The target is lipoate--protein ligase from Alcaligenes.

Target sequence: MHAEYKVPGGKLVVIDLDVKDHMIEQARLSGDFFLEPPEALSLINQALQGLSVNSSAEEIAAHVSRALPKDIEMFGLDPQAIGVVVRRALA

Starting nanobody (VHH), numbered sequentially along the chain: EVQLVESGGGLVQPGGSLTLSCAASGFIFAPYLNAWYRQAPGKKRELVAYISNSGSTYYMDSVKGRFTISRDNAKNSVYLQMNSLRAEDTAVYYCAKYYFLRDGSSNYYKGYWGQGTLVTVSS

Computed backbone of the complex, before any changes:
């Protein structure tokens, strides 16, 4: 499953999902955004694993936000944008 | 061992120009993203600019219109053209290169940093 979302005022966000048994088995976030430190990308991908395909964009965003350390910096995306692009891929 | 080598720093008068460059060894692939950071005395390190693999760029507000980031993937090099330099641009400038790496079925990005090059803008 694949989706793209150009964040208003931000960057292009791309998601690829593998789904099994109505859950996200694997997620691969990419695009033109940047994360500091860059290891936060793995944390986002891990947070998306195991989420139900019926999760709302808002539930996905909240889950991602809770999974991330407070000291990371995001340039061109935010947890809300991740929720939007993942919900688009699941639609 | 990835090694990053910055060059092009020095002393310049206000309004002057410098070109910073940074070359990497140890990888044959283009990085996912190239970035320039700077750190002035007594201040936190700050992201100055980045250029992604697709060519998308970011600039901090105080340098927009004056600085241009570019890259040459064949040389595994990134450049920062700095024009209309001001005293507040005085800092040690660091290049960073982030590479897309695999670990089994998972992906992650790893960053490498240079030792820095000093830019001094002074009358």
């Amino acid at each position: 499953m694949h989706a793209e979302y150009k964040v208003p005022g931000g960057k292009l966000v791309v998601i690829d999902l593998d789904v099994k048994d109505h859950m996200i088995e694997q997620a691969r976030l990419s695009g033109d955004f940047f994360l500091e430190p860059p290891e936060a990308l793995s944390l986002i991908n891990q947070a998306l694993q195991g989420l139900s395909v019926n999760s709302s964009a808002e539930e996905i965003a909240a889950h991602v936000s809770r999974a991330l350390p407070k000291d990371i910096e995001m340039f061109g995306l935010d947890p809300q944008a991740i929720g939007v692009v993942v919900r688009r891929a699941l639609a | 061992e990835v090694q990053l080598v910055e060059s092009g720093g020095g002393l310049v008068q206000p309004g002057g120009s410098l070109t910073l460059s940074c070359a990497a060894s140890g990888f044959i692939f283009a990085p996912y993203l190239n970035a320039w950071y700077r750190q002035a005395p007594g201040k936190k390190r700050e992201l100055v600019a980045y250029i992604s693999n697709s060519g998308s760029t970011y600039y901090m507000d105080s340098v927009k219109g004056r600085f241009t980031i570019s890259r040459d993937n064949a040389k595994n090099s990134v450049y920062l053209q700095m024009n209309s330099l001001r005293a507040e641009d005085t800092a040690v400038y660091y290049c960073a290169k982030y590479y897309f790496l695999r670990d089994g079925s998972s992906n992650y990005y790893k960053g490498y940093w240079g030792q820095g090059t000093l830019v001094t803008v002074s009358s």

All structures and binding outcomes here are computed predictions, not measurements.

Design 1 makes two CDR3 mutations in the starting nanobody, S105→H and G111→W. Binder S105 only grazes target Q26, and G111 has no steady target contact. The binder is predicted to be looser than the starting design, which remains the current lead. No reliable pose emerges; one possibility is that the loop cannot accommodate the added bulk.

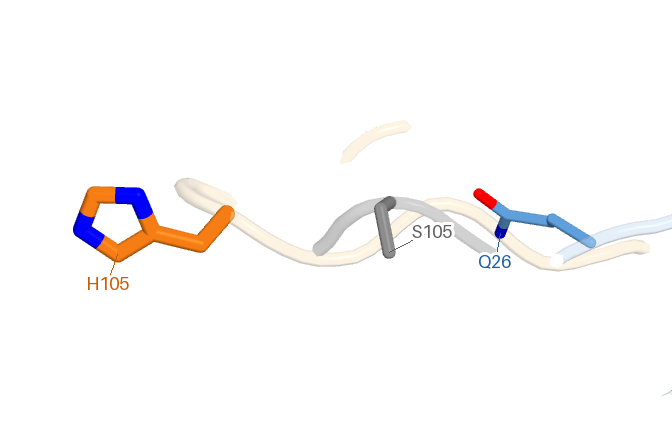
S105→H overlaid on the lead's pose near target Q26, with the old side chain gray, the new one orange and the target blue. Dashes in these pictures mark polar contacts in a single prediction; the description keeps to bonds found in a majority of the models.

Design 2 pairs Y32→M with Y98→A. In CDR1, Y32 hydrogen-bonds to the backbone of target G31 and F33, while Y98 in CDR3 rests on target F34 and P38. Placed in the current lead, the pair shifts predicted binding unfavorably. The new contacts are uncertain, but methionine lacks the tyrosine hydroxyl and alanine lacks the ring, so either loss could matter.

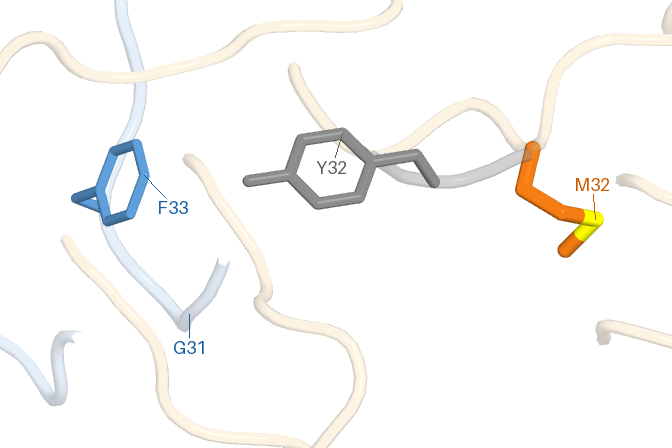
Y32→M overlaid on the lead's pose beside target G31 and F33.

Design 3 carries Y98→F, at the ring that meets target F34 and P38, and S106→D, at a CDR3 serine that brushes target Q26. With these mutations, the binder's modelled hold on the target loosens. The complex has no dependable pose. Phenylalanine keeps the ring, so the cost may lie in the missing hydroxyl or in the new charge at 106.

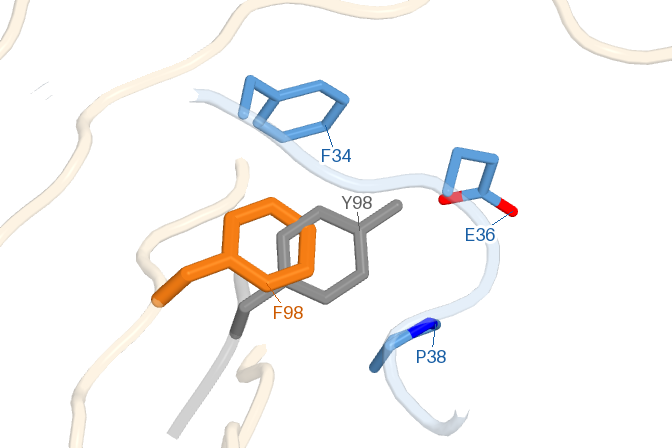
Y98→F with target F34, E36 and P38.

Design 4 combines Y98→F with Y109→P. Both CDR3 tyrosines lie against target P38, with Y98 also reaching target F34 and Y109 reaching target L41. In this variant, the computed interaction is weakened. Its geometry is unresolved, though proline removes an aromatic surface and restricts the backbone, which could add to any cost at 98.

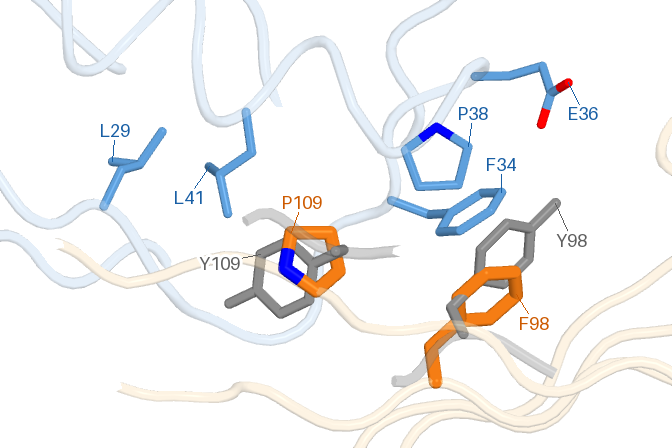
Y109→P and Y98→F among target L29, F34, E36, P38 and L41.

Design 5 introduces S56→R and S106→H. In CDR2, S56 hydrogen-bonds to target K11 and sits against target D32; binder S106 lightly touches target Q26. On this prediction, the mutations would make binding weaker. No clear pose is available, but a long, positive arginine plausibly fits poorly next to a lysine.

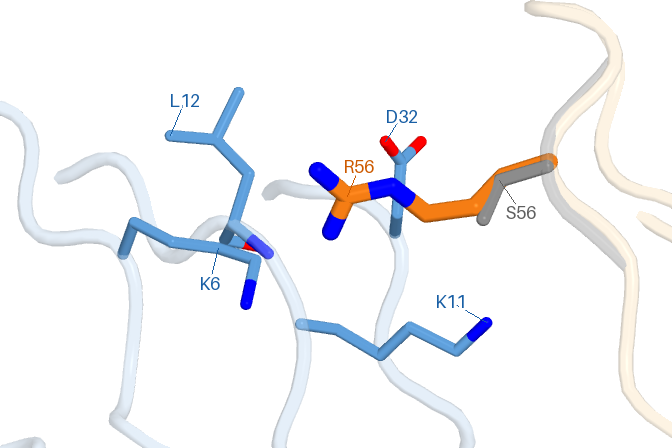
S56→R overlaid on the lead's pose near target K6, K11, L12 and D32.

Design 6 makes L33→N in CDR1 and N107→Y in CDR3. L33 leans on target F34, and N107 has only glancing contact with target R28 and S42. The binder is expected to be looser than the current lead, and its placement is uncertain. Polar asparagine may be a poor partner for the F34 ring, or tyrosine may be too large at 107.

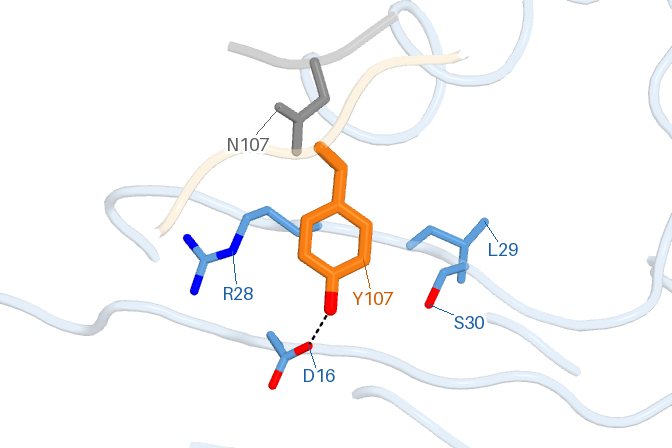
N107→Y with target D16, R28, L29 and S30.

Design 7 enlarges two CDR3 residues through Y98→W and G111→L. Y98 contacts target F34 and P38, whereas G111 has no lasting partner. Added to the current lead, the mutations move computed binding in an unfavorable direction. There are no trustworthy new contacts to inspect, so crowding by the larger side chains is only a guess.

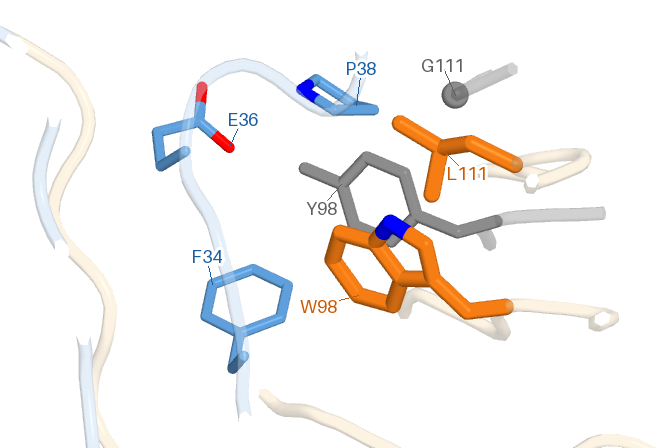
Y98→W and G111→L near target F34, E36 and P38.

Design 8 changes CDR2 with Y50→T and S56→I. Y50 hydrogen-bonds to the backbone of target D32 and lies against F34, while S56 bonds to target K11 and touches D32. The binder's predicted hold loosens, with no settled pose. Threonine is probably too short to stand in for tyrosine, and an isoleucine side chain cannot hydrogen-bond.

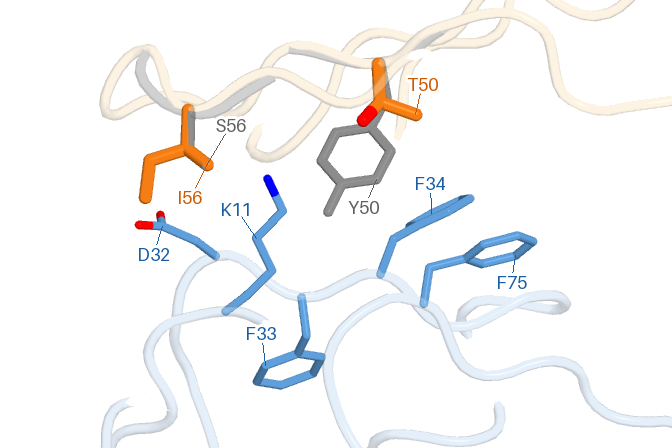
Y50→T and S56→I overlaid on the lead's pose around target K11, D32 and F34.

Design 9 joins S54→N to Y98→I. S54 in CDR2 hydrogen-bonds to target D32, and binder Y98 covers target F34 and P38. The modelled interaction is weakened, and the new contacts cannot be assigned. Asparagine may misplace the polar group at 54, and branched isoleucine may be a poor substitute for a flat ring.

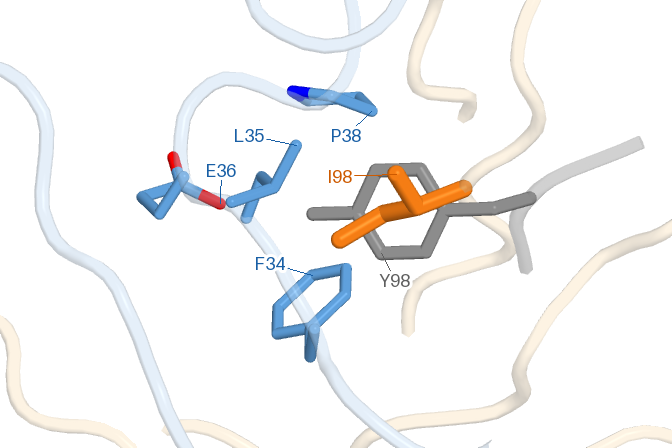
Y98→I overlaid on the lead's pose by target F34, L35, E36 and P38.

Design 10 has L33→M and S54→N, at binder residues that respectively pack against target F34 and bond to target D32. By this prediction, binding would be weaker. The pose is indeterminate. Each mutation roughly preserves polarity, which suggests that length or shape matters at one or both sites.

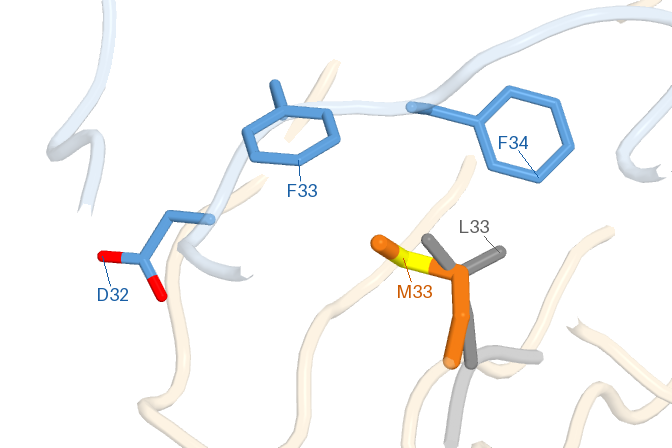
L33→M beside target D32, F33 and F34.

Design 11 places L101→R and S106→T in CDR3. L101 makes no consistent target contact, and S106 just reaches target Q26. The binder is predicted to be looser than the current lead. Without a reliable pose, contacts do not explain the result, and the added charge cannot be separated from the added methyl group.

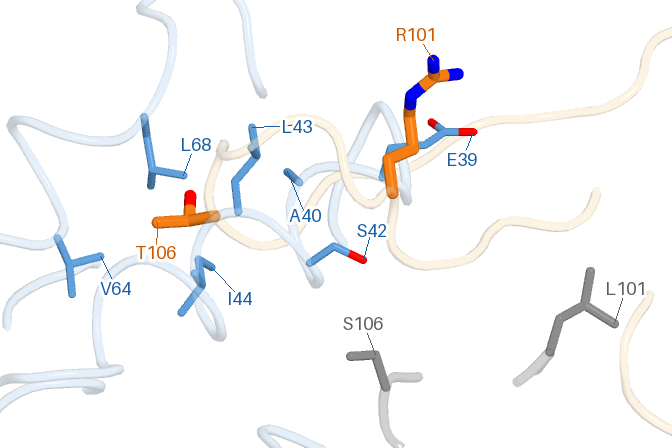
S106→T and L101→R overlaid on the lead's pose, with target residues including E39, S42 and L43.

Design 12 replaces two binder rings through Y50→V and Y98→L. Both tyrosines touch target F34; Y50 also bonds to the target's D32 backbone, and Y98 meets target P38. In the current lead, the pair shifts expected binding unfavorably. No pose is well supported, but smaller aliphatic side chains would probably cover F34 less well, and valine cannot keep the hydrogen bond.

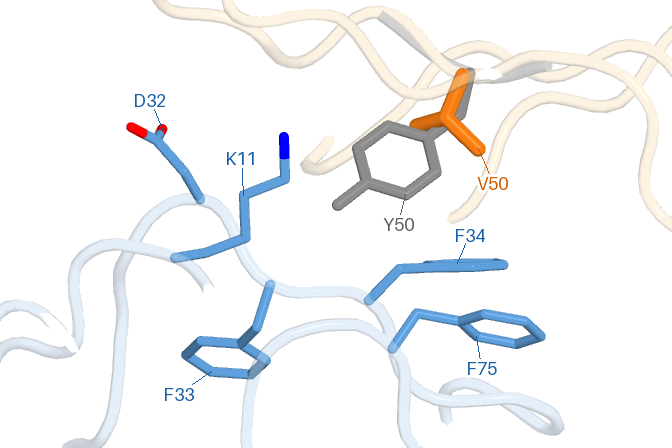
Y50→V overlaid on the lead's pose near target D32, F33, F34 and F75.

Design 13 makes F100→I and S105→G in CDR3. F100 has no steady partner on the target, and S105 skims target Q26. With these mutations, the binder's predicted hold tightens greatly, and this design becomes the current lead. I100 lightly touches target S30 and L41, and the G105 backbone hydrogen-bonds to target R28. Binder S106 now bonds to target N45 and the A27 backbone, and the binder's N107 backbone also bonds to N45, although Y32 loses its bond to target F33. Flexible glycine, the smaller residue at 100, or both may let CDR3 settle against the target's strand and neighboring helix.

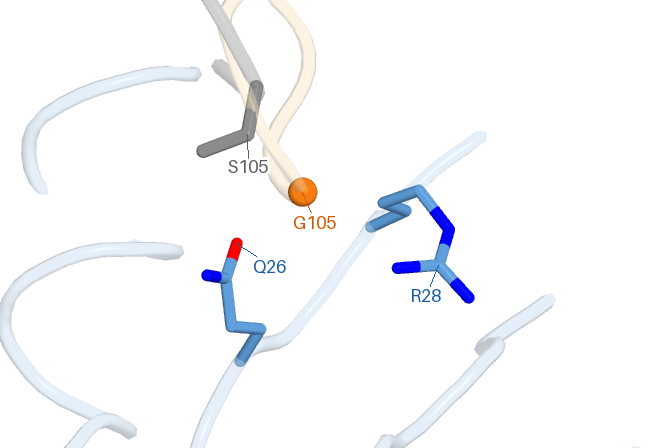
S105→G with target Q26 and R28.

Design 14 adds F29→D in CDR1 and S106→T in CDR3. F29 has no stable target contact, while S106 bonds to target N45 and the A27 backbone. The computed interaction is greatly strengthened, and both mutations pass into the current lead. T106 keeps the serine's bonds, and D29 likewise finds no steady partner. Binder Y50 gains packing against target F33 and binder Y37 against target E36, a contact also seen at the start, while Y32 loses its bond to target G31. These changes do not clearly explain so large a gain. Threonine may steady the loop, or aspartate may suit CDR1 better. S106→T also appears in design 11, so the accompanying mutation or the background seems to matter.

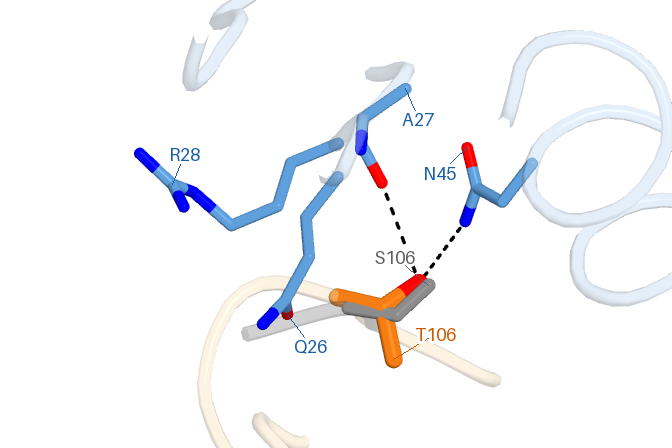
S106→T among target Q26, A27, R28 and N45.

Design 15 brings T57→D in CDR2 and G111→P in CDR3. T57 bonds through its backbone to target K11, and G111 still lacks a steady contact. On this prediction, binding would be much stronger, and the design takes over as the current lead. D57 keeps the backbone bond, and P111 rests against target P38. Binder Y98 gains a hydrogen bond to target E36, while binder Y37 and N107 pack against target F34 and L41, respectively. Aspartate may attract the positive K11, and compact proline may stiffen CDR3 in a way that tryptophan and leucine cannot. Neither mutation is tested alone.

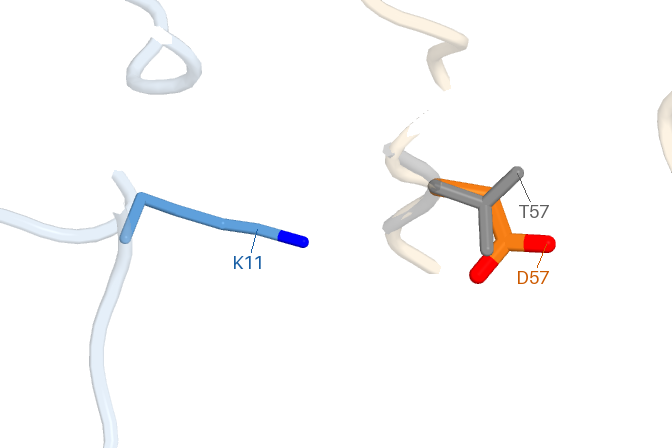
T57→D next to target K11.

Design 16 contains Y50→L and R102→W. Binder Y50 bonds to the target's D32 backbone and packs against F33 and F34; R102 in CDR3 lies against target R28 despite their like charges. The binder is predicted to be far looser than the current lead. L50 retains only the F34 contact, and W102 still touches R28. Binder Y37 loses its packing with target F34, as do binder S52 and S56 with target D32. The tyrosine may support this whole patch, and any relief of repulsion at 102 does not appear to compensate.

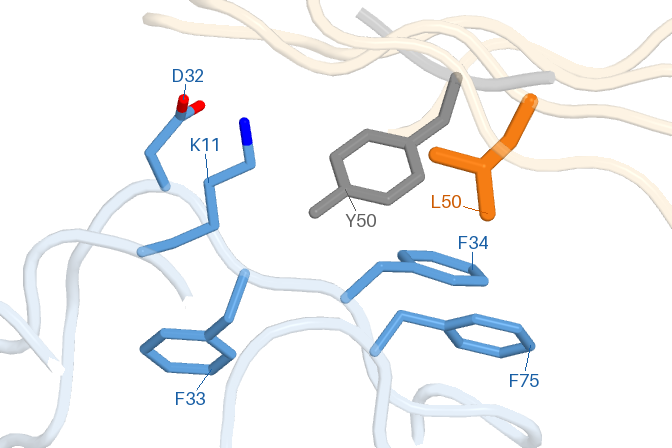
Y50→L with target K11, D32, F33, F34 and F75.

Design 17 makes G105→Y and N107→R. In the current lead, the binder's G105 backbone bonds to target Q26. Binder N107 packs against target R28 and L41 and bonds to target N45 and the L29 backbone. These mutations shift modelled binding sharply for the worse, leaving no reliable pose. Tyrosine may obstruct the close approach that glycine permits, and arginine would bring extra length and positive charge beside R28.

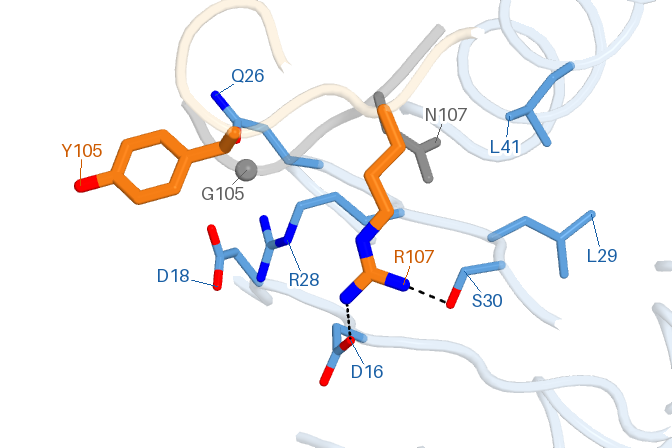
N107→R and G105→Y near target Q26, R28, L29 and L41.

Design 18 introduces S54→P in CDR2 and Y108→P in CDR3. S54 hydrogen-bonds to target D32, and Y108 only brushes target L41 and S42. The binder's computed hold loosens greatly, and its position is unresolved. Proline removes the hydroxyl at 54, and its constrained backbone could distort either loop.

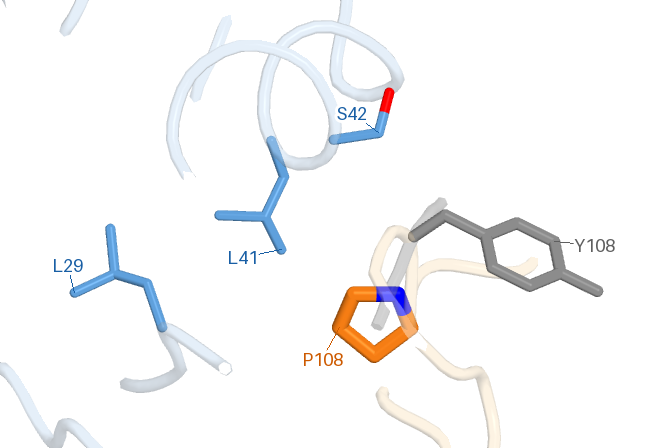
Y108→P beside target L29, L41 and S42.

Design 19 combines Y50→F with R102→S. Binder Y50 engages the target's D32 backbone, F33 and F34, while binder R102 rests against target R28. The predicted interaction is greatly weakened, so the current lead stands. F50 keeps the packing but loses the hydrogen bond, and S102 has no steady contact. Binder Y98 loses its bond to target E36, N107 leaves target L41, and the G105 backbone switches from target Q26 to R28. Together with design 16, this suggests that the Y50 hydroxyl matters, although both designs also remove R102.

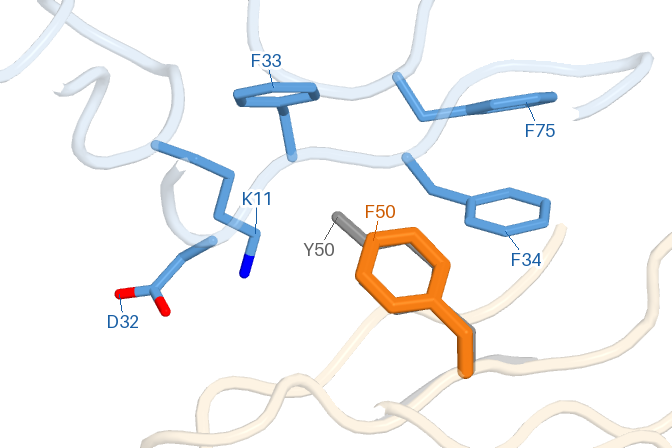
Y50→F with target K11, D32, F33, F34 and F75.

The best design overall is design 15, which carries F29→D, T57→D, F100→I, S105→G, S106→T and G111→P. It is predicted to bind far better than the starting nanobody, and its interface is modelled with confidence.

Its sequence: EVQLVESGGGLVQPGGSLTLSCAASGFIDAPYLNAWYRQAPGKKRELVAYISNSGSDYYMDSVKGRFTISRDNAKNSVYLQMNSLRAEDTAVYYCAKYYILRDGGTNYYKPYWGQGTLVTVSS

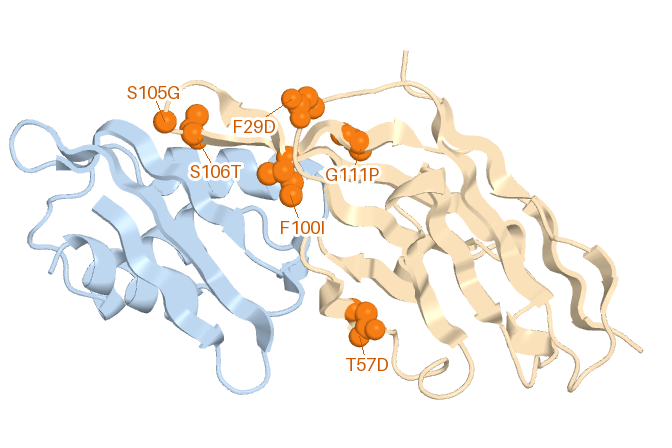
The whole final complex, with the target pale blue, the binder pale orange and side chains that differ from the start as orange spheres.

The predictions favor a binder that covers the target's F34, F75, P38 and L41 with aromatic and nonpolar side chains. Binder L33, Y37, L47, Y50 and Y98 surround F34, L47 and Y58 meet F75, and Y98, Y109 and P111 cover P38, with Y109 extending to L41. Tyrosine appears best suited to binder positions 50 and 98, where it both packs and hydrogen-bonds, to the target's D32 backbone and to E36, respectively.

Around this core, the predictions favor small polar residues. In CDR2, serines at 52, 54 and 56 and aspartate at 57 engage target D32 and K11. In CDR3, G105, T106 and N107 follow the target from Q26 to L29, with the latter two also bonding to target N45. Binder D29 and I100 belong to favored pairs but make little or no direct contact.

The predictions disfavor designs that replace the binder's Y50, Y98 or R102, alter L33, put bulky residues at 56 or 105 to 107, or place proline at 54, 108 or 109. Because every design changes two residues together, each single-position preference remains an inference.